The target was a PH domain-containing protein from Chitinophaga: MEVSSQTSDLEQINDWKAAIDAARDALRSMRSQLEQAAFTKKDDEFRAQIEHFQNQFIRQMEVADEMHHDLRQSAKKISNNGQLTVLHDDRPVEDLDTLNDRMLTFRKLYNELQKEFDAFIAF

The starting binder was a nanobody (VHH), numbered sequentially along the chain: QLQLVETGGGLVKPGGSLRLSCVVSGFRFLLAAFAWVRQAPGKELEWVSSINVFINFTYYEDSVKGRFTISTDNAKNTLYLQMSSLKPEDTAVYYCARIRIVNGEPHFDHWGQGTQVTVSS

Modelled complex:
Amino acid sequence: MEVSSQTSDLEQINDWKAAIDAARDALRSMRSQLEQAAFTKKDDEFRAQIEHFQNQFIRQMEVADEMHHDLRQSAKKISNNGQLTVLHDDRPVEDLDTLNDRMLTFRKLYNELQKEFDAFIAF
Amino acid sequence: QLQLVETGGGLVKPGGSLRLSCVVSGFRFLLAAFAWVRQAPGKELEWVSSINVFINFTYYEDSVKGRFTISTDNAKNTLYLQMSSLKPEDTAVYYCARIRIVNGEPHFDHWGQGTQVTVSS
């Protein structure tokens, strides 16, 4: 069996887990900034924007946690068998191309939220 | 194969500016993190700046903060270091490197060959 291929796949998945961990830390930091900003103004429109971003950060964090879980499950299957393509039955175990597409989609949505937030907090 | 190639070094007078480039190939650039690391003559390697391209987040060593700017051109898989207000102390070989997290610790696992920056009258 291709031991070097399995090792390379595991390294890639671990790199992606680290990238998701960085995004989780960034979301926590932006959420902290949002919480601090919430004390600066009291009008209804500003408060509605605070609630909007709070909800978006919670949603994006849930997606990050799901991605992290799915990456962990993929790594475990590779470690346990090296040839786990036989049971193509579940969403958590996907090939590297599919995982890469999910990572790029996550990045796109995260970057859009970050850009919106940066514009909001600057005003 | 992962390759990192630095260009843009040279001789510049104090107070001057220089932009370093690092072309990255054979890797998923948008999902990665990179650093600029320098080594002055007779000195140890010193981290200068890093960028996590995945979250578009930048970090700087205190002595270069405000003078250096790390950035990327994602369409060209290229990392930049814009250096301004250069001082003789900035004289070094500058390397770009890929950052990988191993057991919670950052490591530089791939390096370019470096480009010389000399700040001198």

All structures were computer models, and the effects on binding were predicted from them rather than measured.

The first mutant, p.Leu30Ile in the binder's CDR1, came out behind the starting design in the prediction. Leu30 had rested against target Leu104 and Arg107, with its backbone hydrogen-bonded to Arg107, whereas the mutant could not be placed reliably. Isoleucine is just as large but branches closer to the backbone, which suggested that shape mattered here.

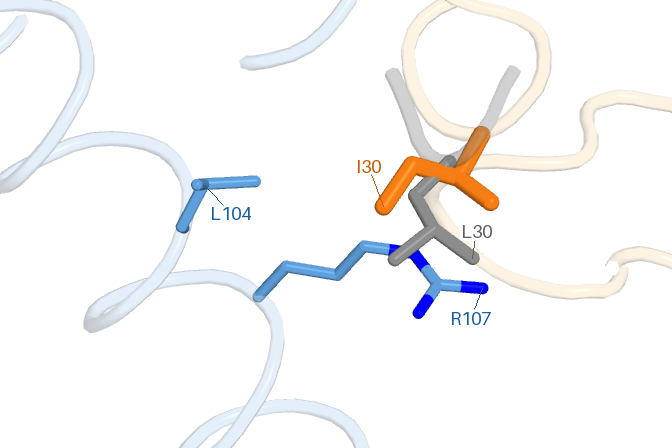
The p.Leu30Ile site, with the old side chain in gray, the new one in orange, and target Leu104 and Arg107 in blue. Each close-up shows one of several predicted models, with close polar atoms joined by dashes; the text follows the consensus of the predictions, so the two can differ.

In CDR2, p.Phe54Tyr gave a far poorer predicted binder than the starting design. The phenylalanine ring had nestled among target Ala19, Ile20, Met103, Phe106 and Arg107, and with tyrosine no convincing complex emerged. The added hydroxyl probably lacked room or a hydrogen-bond partner in this largely nonpolar pocket.

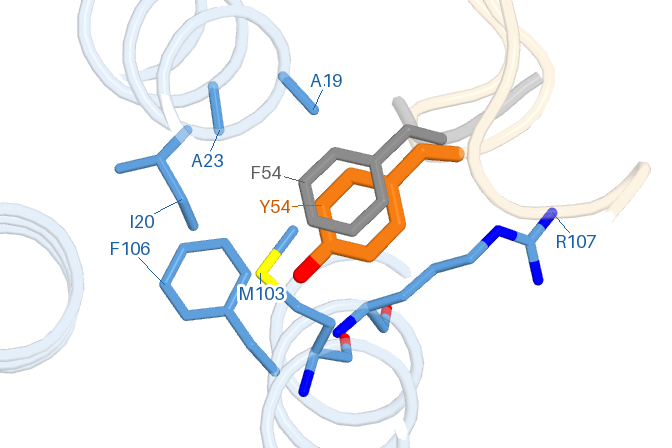
The p.Phe54Tyr mutant laid onto the earlier design's pose, with target Ala19, Ile20, Ala23, Met103, Phe106 and Arg107.

The mutation p.Leu30Val was expected to reduce affinity relative to the start. Leucine's contacts with target Leu104 and Arg107 gave way to an uncertain binding position. Valine is shorter and, like isoleucine, branched at the beta carbon, so it may not have reached the same surface.

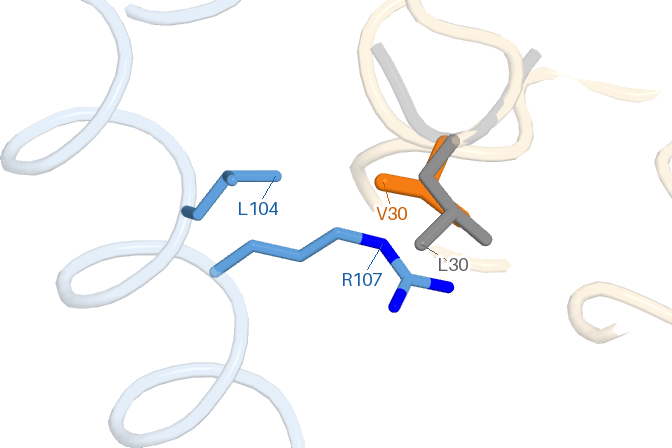
The p.Leu30Val site beside target Leu104 and Arg107.

With p.Arg98His in CDR3, predicted binding was about level with the starting design, and arginine was retained. Both side chains only grazed target Asp15, so there was apparently little interaction to lose in this background.

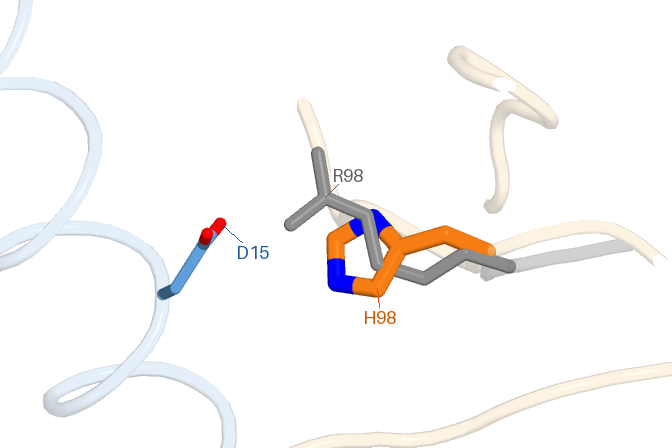
The p.Arg98His site with target Asp15.

The CDR2 mutant p.Ile55Trp fell far behind the start in the prediction. Ile55 had lain against target Ala22, Ala23 and Tyr110 and made a backbone hydrogen bond to Gln114. The mutant had no dependable placement. Alanines let a neighbouring side chain come close to a helix, and the bulky indole may have prevented that close approach.

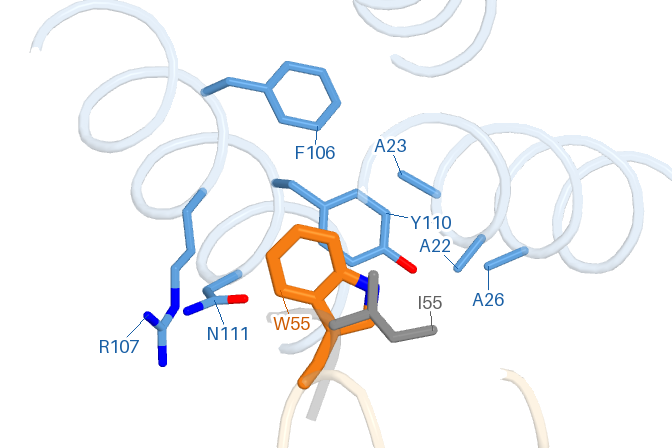
The p.Ile55Trp site among target residues including Ala22, Ala23 and Tyr110.

Also in CDR2, p.Val53Glu made a poorer predicted binder than the start. Val53 had hydrogen-bonded to target Arg107 through its backbone, and the mutant's orientation on the target was unresolved. Glutamate could in principle keep that bond and even pair with arginine, so the contacts did not explain the loss.

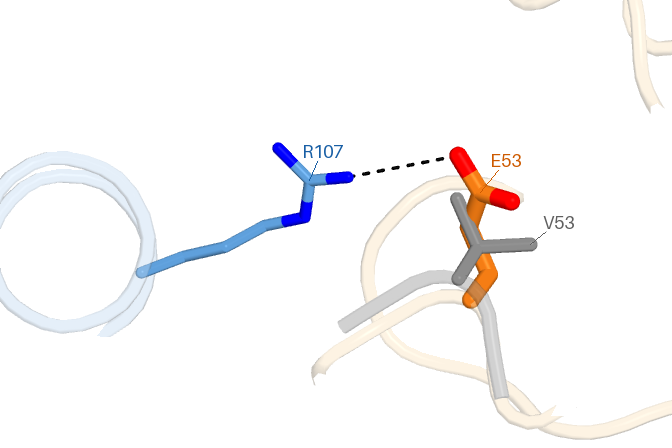
The p.Val53Glu site next to target Arg107.

The CDR1 mutation p.Arg28Ser came out ahead in the prediction, and this mutant became the best design so far. Arg28 had hydrogen-bonded to target Gln12 and Asn100 and leaned on Trp16 and Asn100, while serine made no persistent contact. The contacts alone did not account for the gain, though holding a long, charged side chain there may have cost more than it returned.

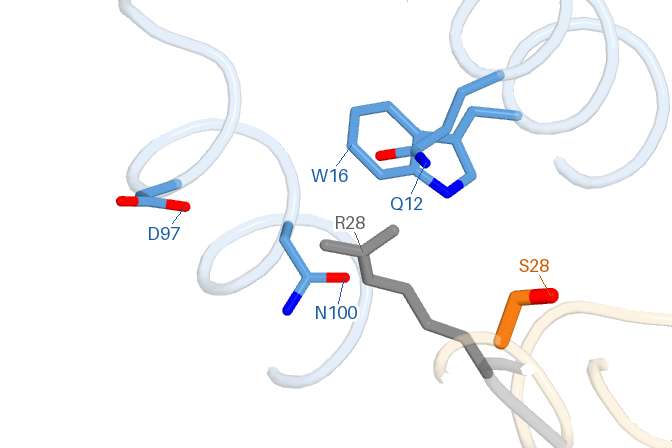
The p.Arg28Ser site with target Gln12, Trp16, Asp97 and Asn100.

Added to the Ser28 design, p.Leu30Asp was expected to reduce affinity sharply. Leucine's packing against target Leu104 and Arg107 was replaced by no trustworthy arrangement. Despite the nearby arginine, a short, charged side chain was probably ill suited to covering Leu104, since a carboxylate is costly to strip of water.

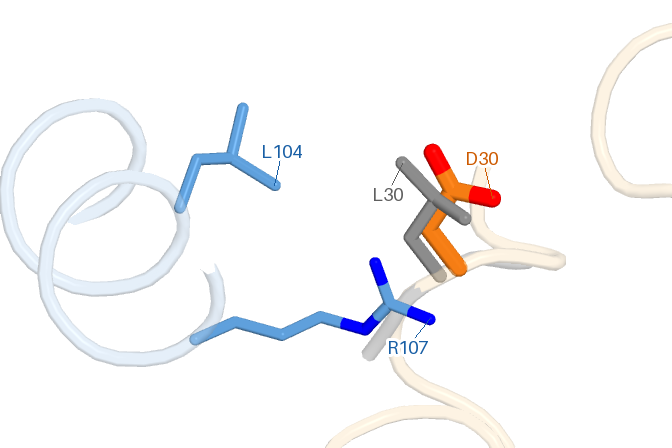
The p.Leu30Asp site beside target Leu104 and Arg107.

The mutant p.Asn52Ile, in CDR2, was a much poorer predicted binder than the best design so far. Asn52 had only brushed target Ala22, yet the isoleucine version could not be positioned with confidence. So slight a contact did not explain the result; asparagine may instead have supported the shape of the loop carrying binder Phe54 and Ile55.

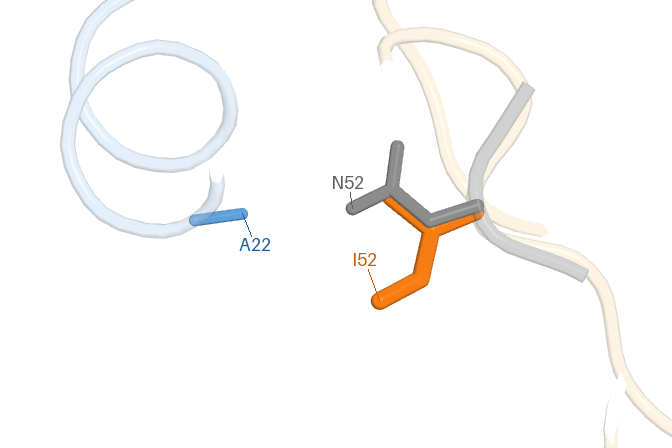
The p.Asn52Ile site with target Ala22.

Further along CDR2, p.Asn56Thr was expected to enhance affinity and was carried forward with Ser28. Asparagine had made only glancing contact with target Asn111 and Gln114, whereas threonine hydrogen-bonded to Arg107 and Asn111. Binder Phe57 lost its packing against target Ala26, but the better-placed polar group seemed to outweigh this.

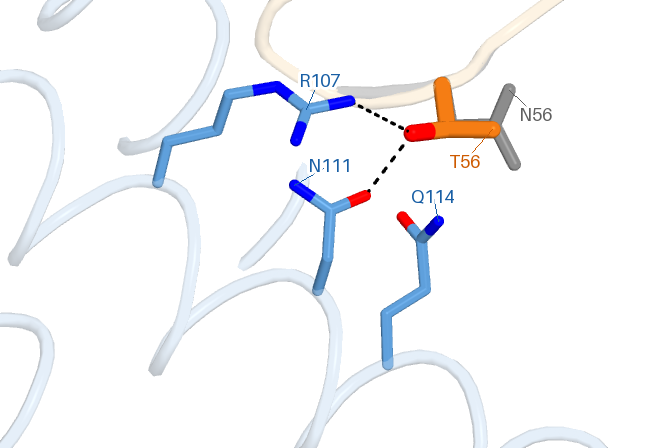
The p.Asn56Thr site with target Arg107, Asn111 and Gln114.

In CDR1, p.Leu31Asp came out far behind the Ser28/Thr56 design in the prediction. Leu31 had covered target Trp16, Met103 and Leu104, and no reliable complex was obtained with aspartate. The likely cause was the exchange of a well-matched hydrophobic side chain for a charge facing a nonpolar patch.

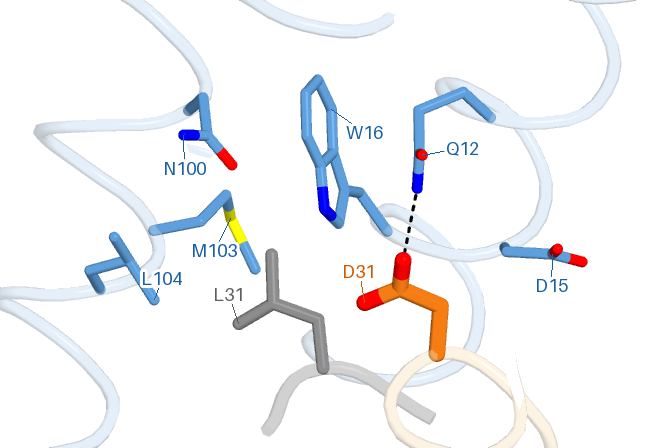
The p.Leu31Asp site among target residues including Trp16, Met103 and Leu104.

The mutation p.Phe54Asn produced a poorer predicted binder than the best design so far. Phe54 had occupied the pocket formed by target Ala19, Ile20, Met103, Phe106 and Arg107, with a backbone hydrogen bond to Asn111. Asparagine held no lasting contact, and the nanobody sat differently on the target. Together with the tyrosine result, this pointed to a need for a large, wholly nonpolar side chain.

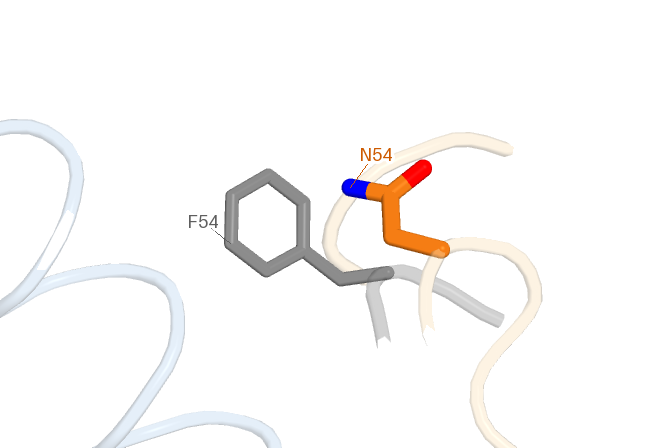
The p.Phe54Asn site, with the old binder laid onto the new pose.

With p.Ile101Arg in CDR3, the nanobody was a better predicted binder, and Arg101 joined Ser28 and Thr56 in the best design so far. Isoleucine had packed against target Ala18, which arginine scarcely reached, so direct contacts did not explain the improvement. Longer-range attraction to target Glu11 and Asp15 was one possibility.

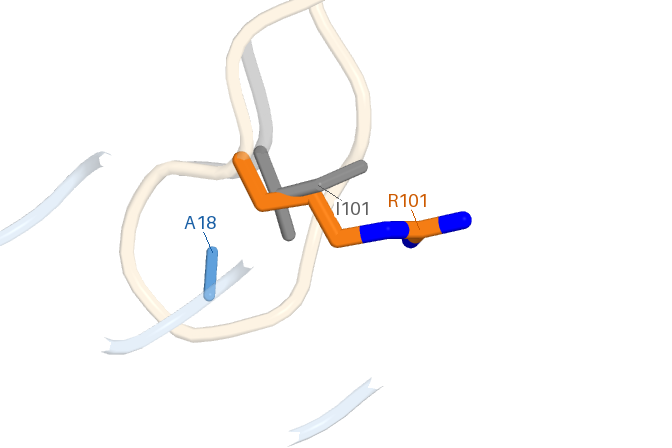
The p.Ile101Arg site near target Ala18.

On that background, p.Arg98Lys left expected affinity essentially unchanged and was not adopted. Arg98 by now formed a salt bridge with target Asp15, and lysine preserved it. Elsewhere, binder Phe54 gained packing against target Ala23, while binder Arg100 lost its packing and salt bridge with Asp15, and binder Asp109 came close to that like-charged residue. These shifts may have roughly cancelled.

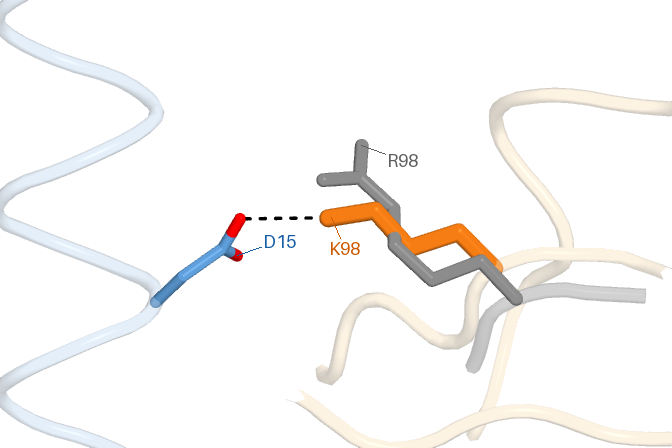
The p.Arg98Lys site with target Asp15.

The CDR3 mutation p.Arg100Gln was expected to reduce affinity greatly compared with the best design so far. Arg100 had formed salt bridges with target Glu11 and Asp15 and lain against Asp15, whereas glutamine offered only a hydrogen bond to Asp15. A neutral amide appeared to be a poor substitute for positive charge at this acidic patch.

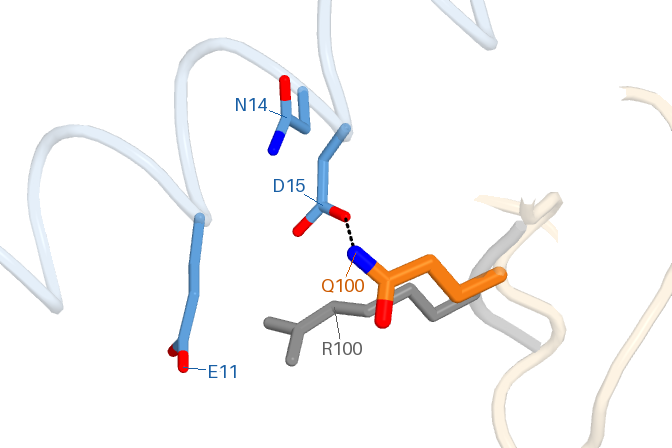
The p.Arg100Gln site with target Glu11, Asn14 and Asp15.

The prediction put p.Leu30Gln behind the best design so far. Glutamine kept both the backbone hydrogen bond to target Arg107 and the packing against it, but lost leucine's contact with Leu104. This suggested that nonpolar contact with Leu104 was an important part of what leucine supplied.

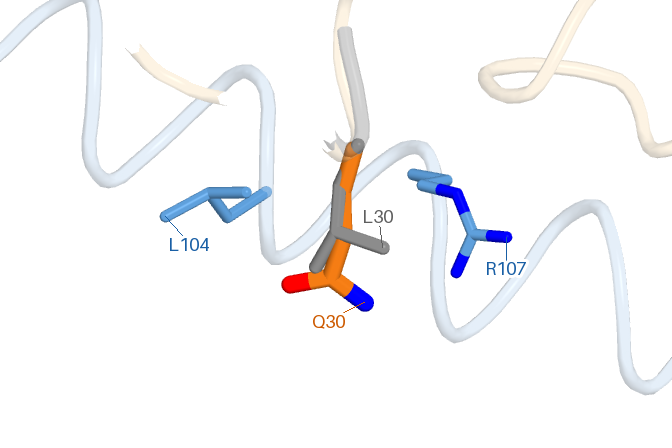
The p.Leu30Gln site beside target Leu104 and Arg107.

When p.Val53Glu was introduced again, now alongside Ser28, Thr56 and Arg101, it gave a far poorer predicted binder than the best design so far. Valine's backbone had still bonded to target Arg107, and the mutant again lacked a well-defined placement. The contacts left the cause open, although a charge next to binder Phe54 may have disturbed the loop's fit.

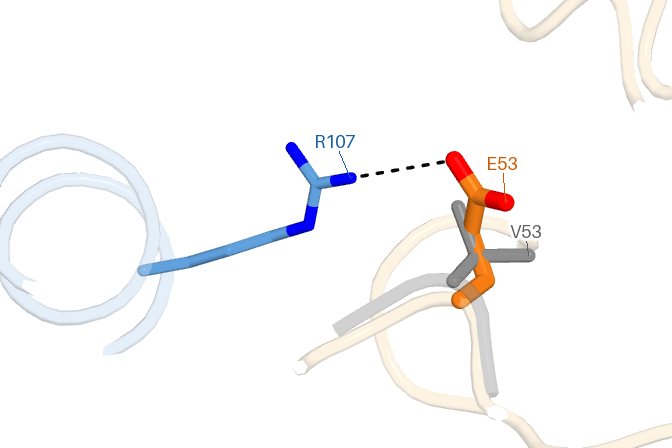
The p.Val53Glu site with target Arg107.

The best design overall carried p.Arg28Ser, p.Asn56Thr and p.Ile101Arg. It came out far ahead of the start in the prediction, and its interface was modelled with confidence.

Its sequence was: QLQLVETGGGLVKPGGSLRLSCVVSGFSFLLAAFAWVRQAPGKELEWVSSINVFITFTYYEDSVKGRFTISTDNAKNTLYLQMSSLKPEDTAVYYCARIRRVNGEPHFDHWGQGTQVTVSS

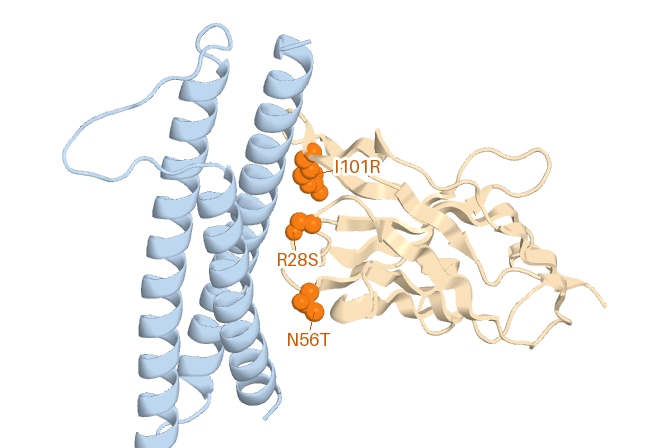
The whole final complex, with the target in pale blue, the binder in pale orange, and the side chains that differ from the start as orange spheres.

Against this helical surface, the predictions favored a closely fitted hydrophobic centre: binder Leu30 on target Leu104 and Arg107, Leu31 on target Trp16, Met103 and Leu104, Phe54 in the target pocket around Ile20 and Phe106, and Ile55 on target Ala22, Ala23 and Tyr110. Around it, they favored backbone hydrogen bonds from binder positions 30 and 53 to target Arg107, and a small hydrogen-bonding threonine at 56 facing target Asn111. In CDR3 they favored positive charge, above all Arg100 paired with target Glu11 and Asp15, while position 98 tolerated the alternatives tried. Serine at 28 and arginine at 101 were preferred despite making little or no contact.

The predictions disfavored acidic side chains at binder positions 30, 31 and 53, beta-branched or polar replacements for Leu30, a hydroxyl or a small amide at 54, tryptophan's bulk at 55, isoleucine in place of Asn52, and loss of the charge at 100.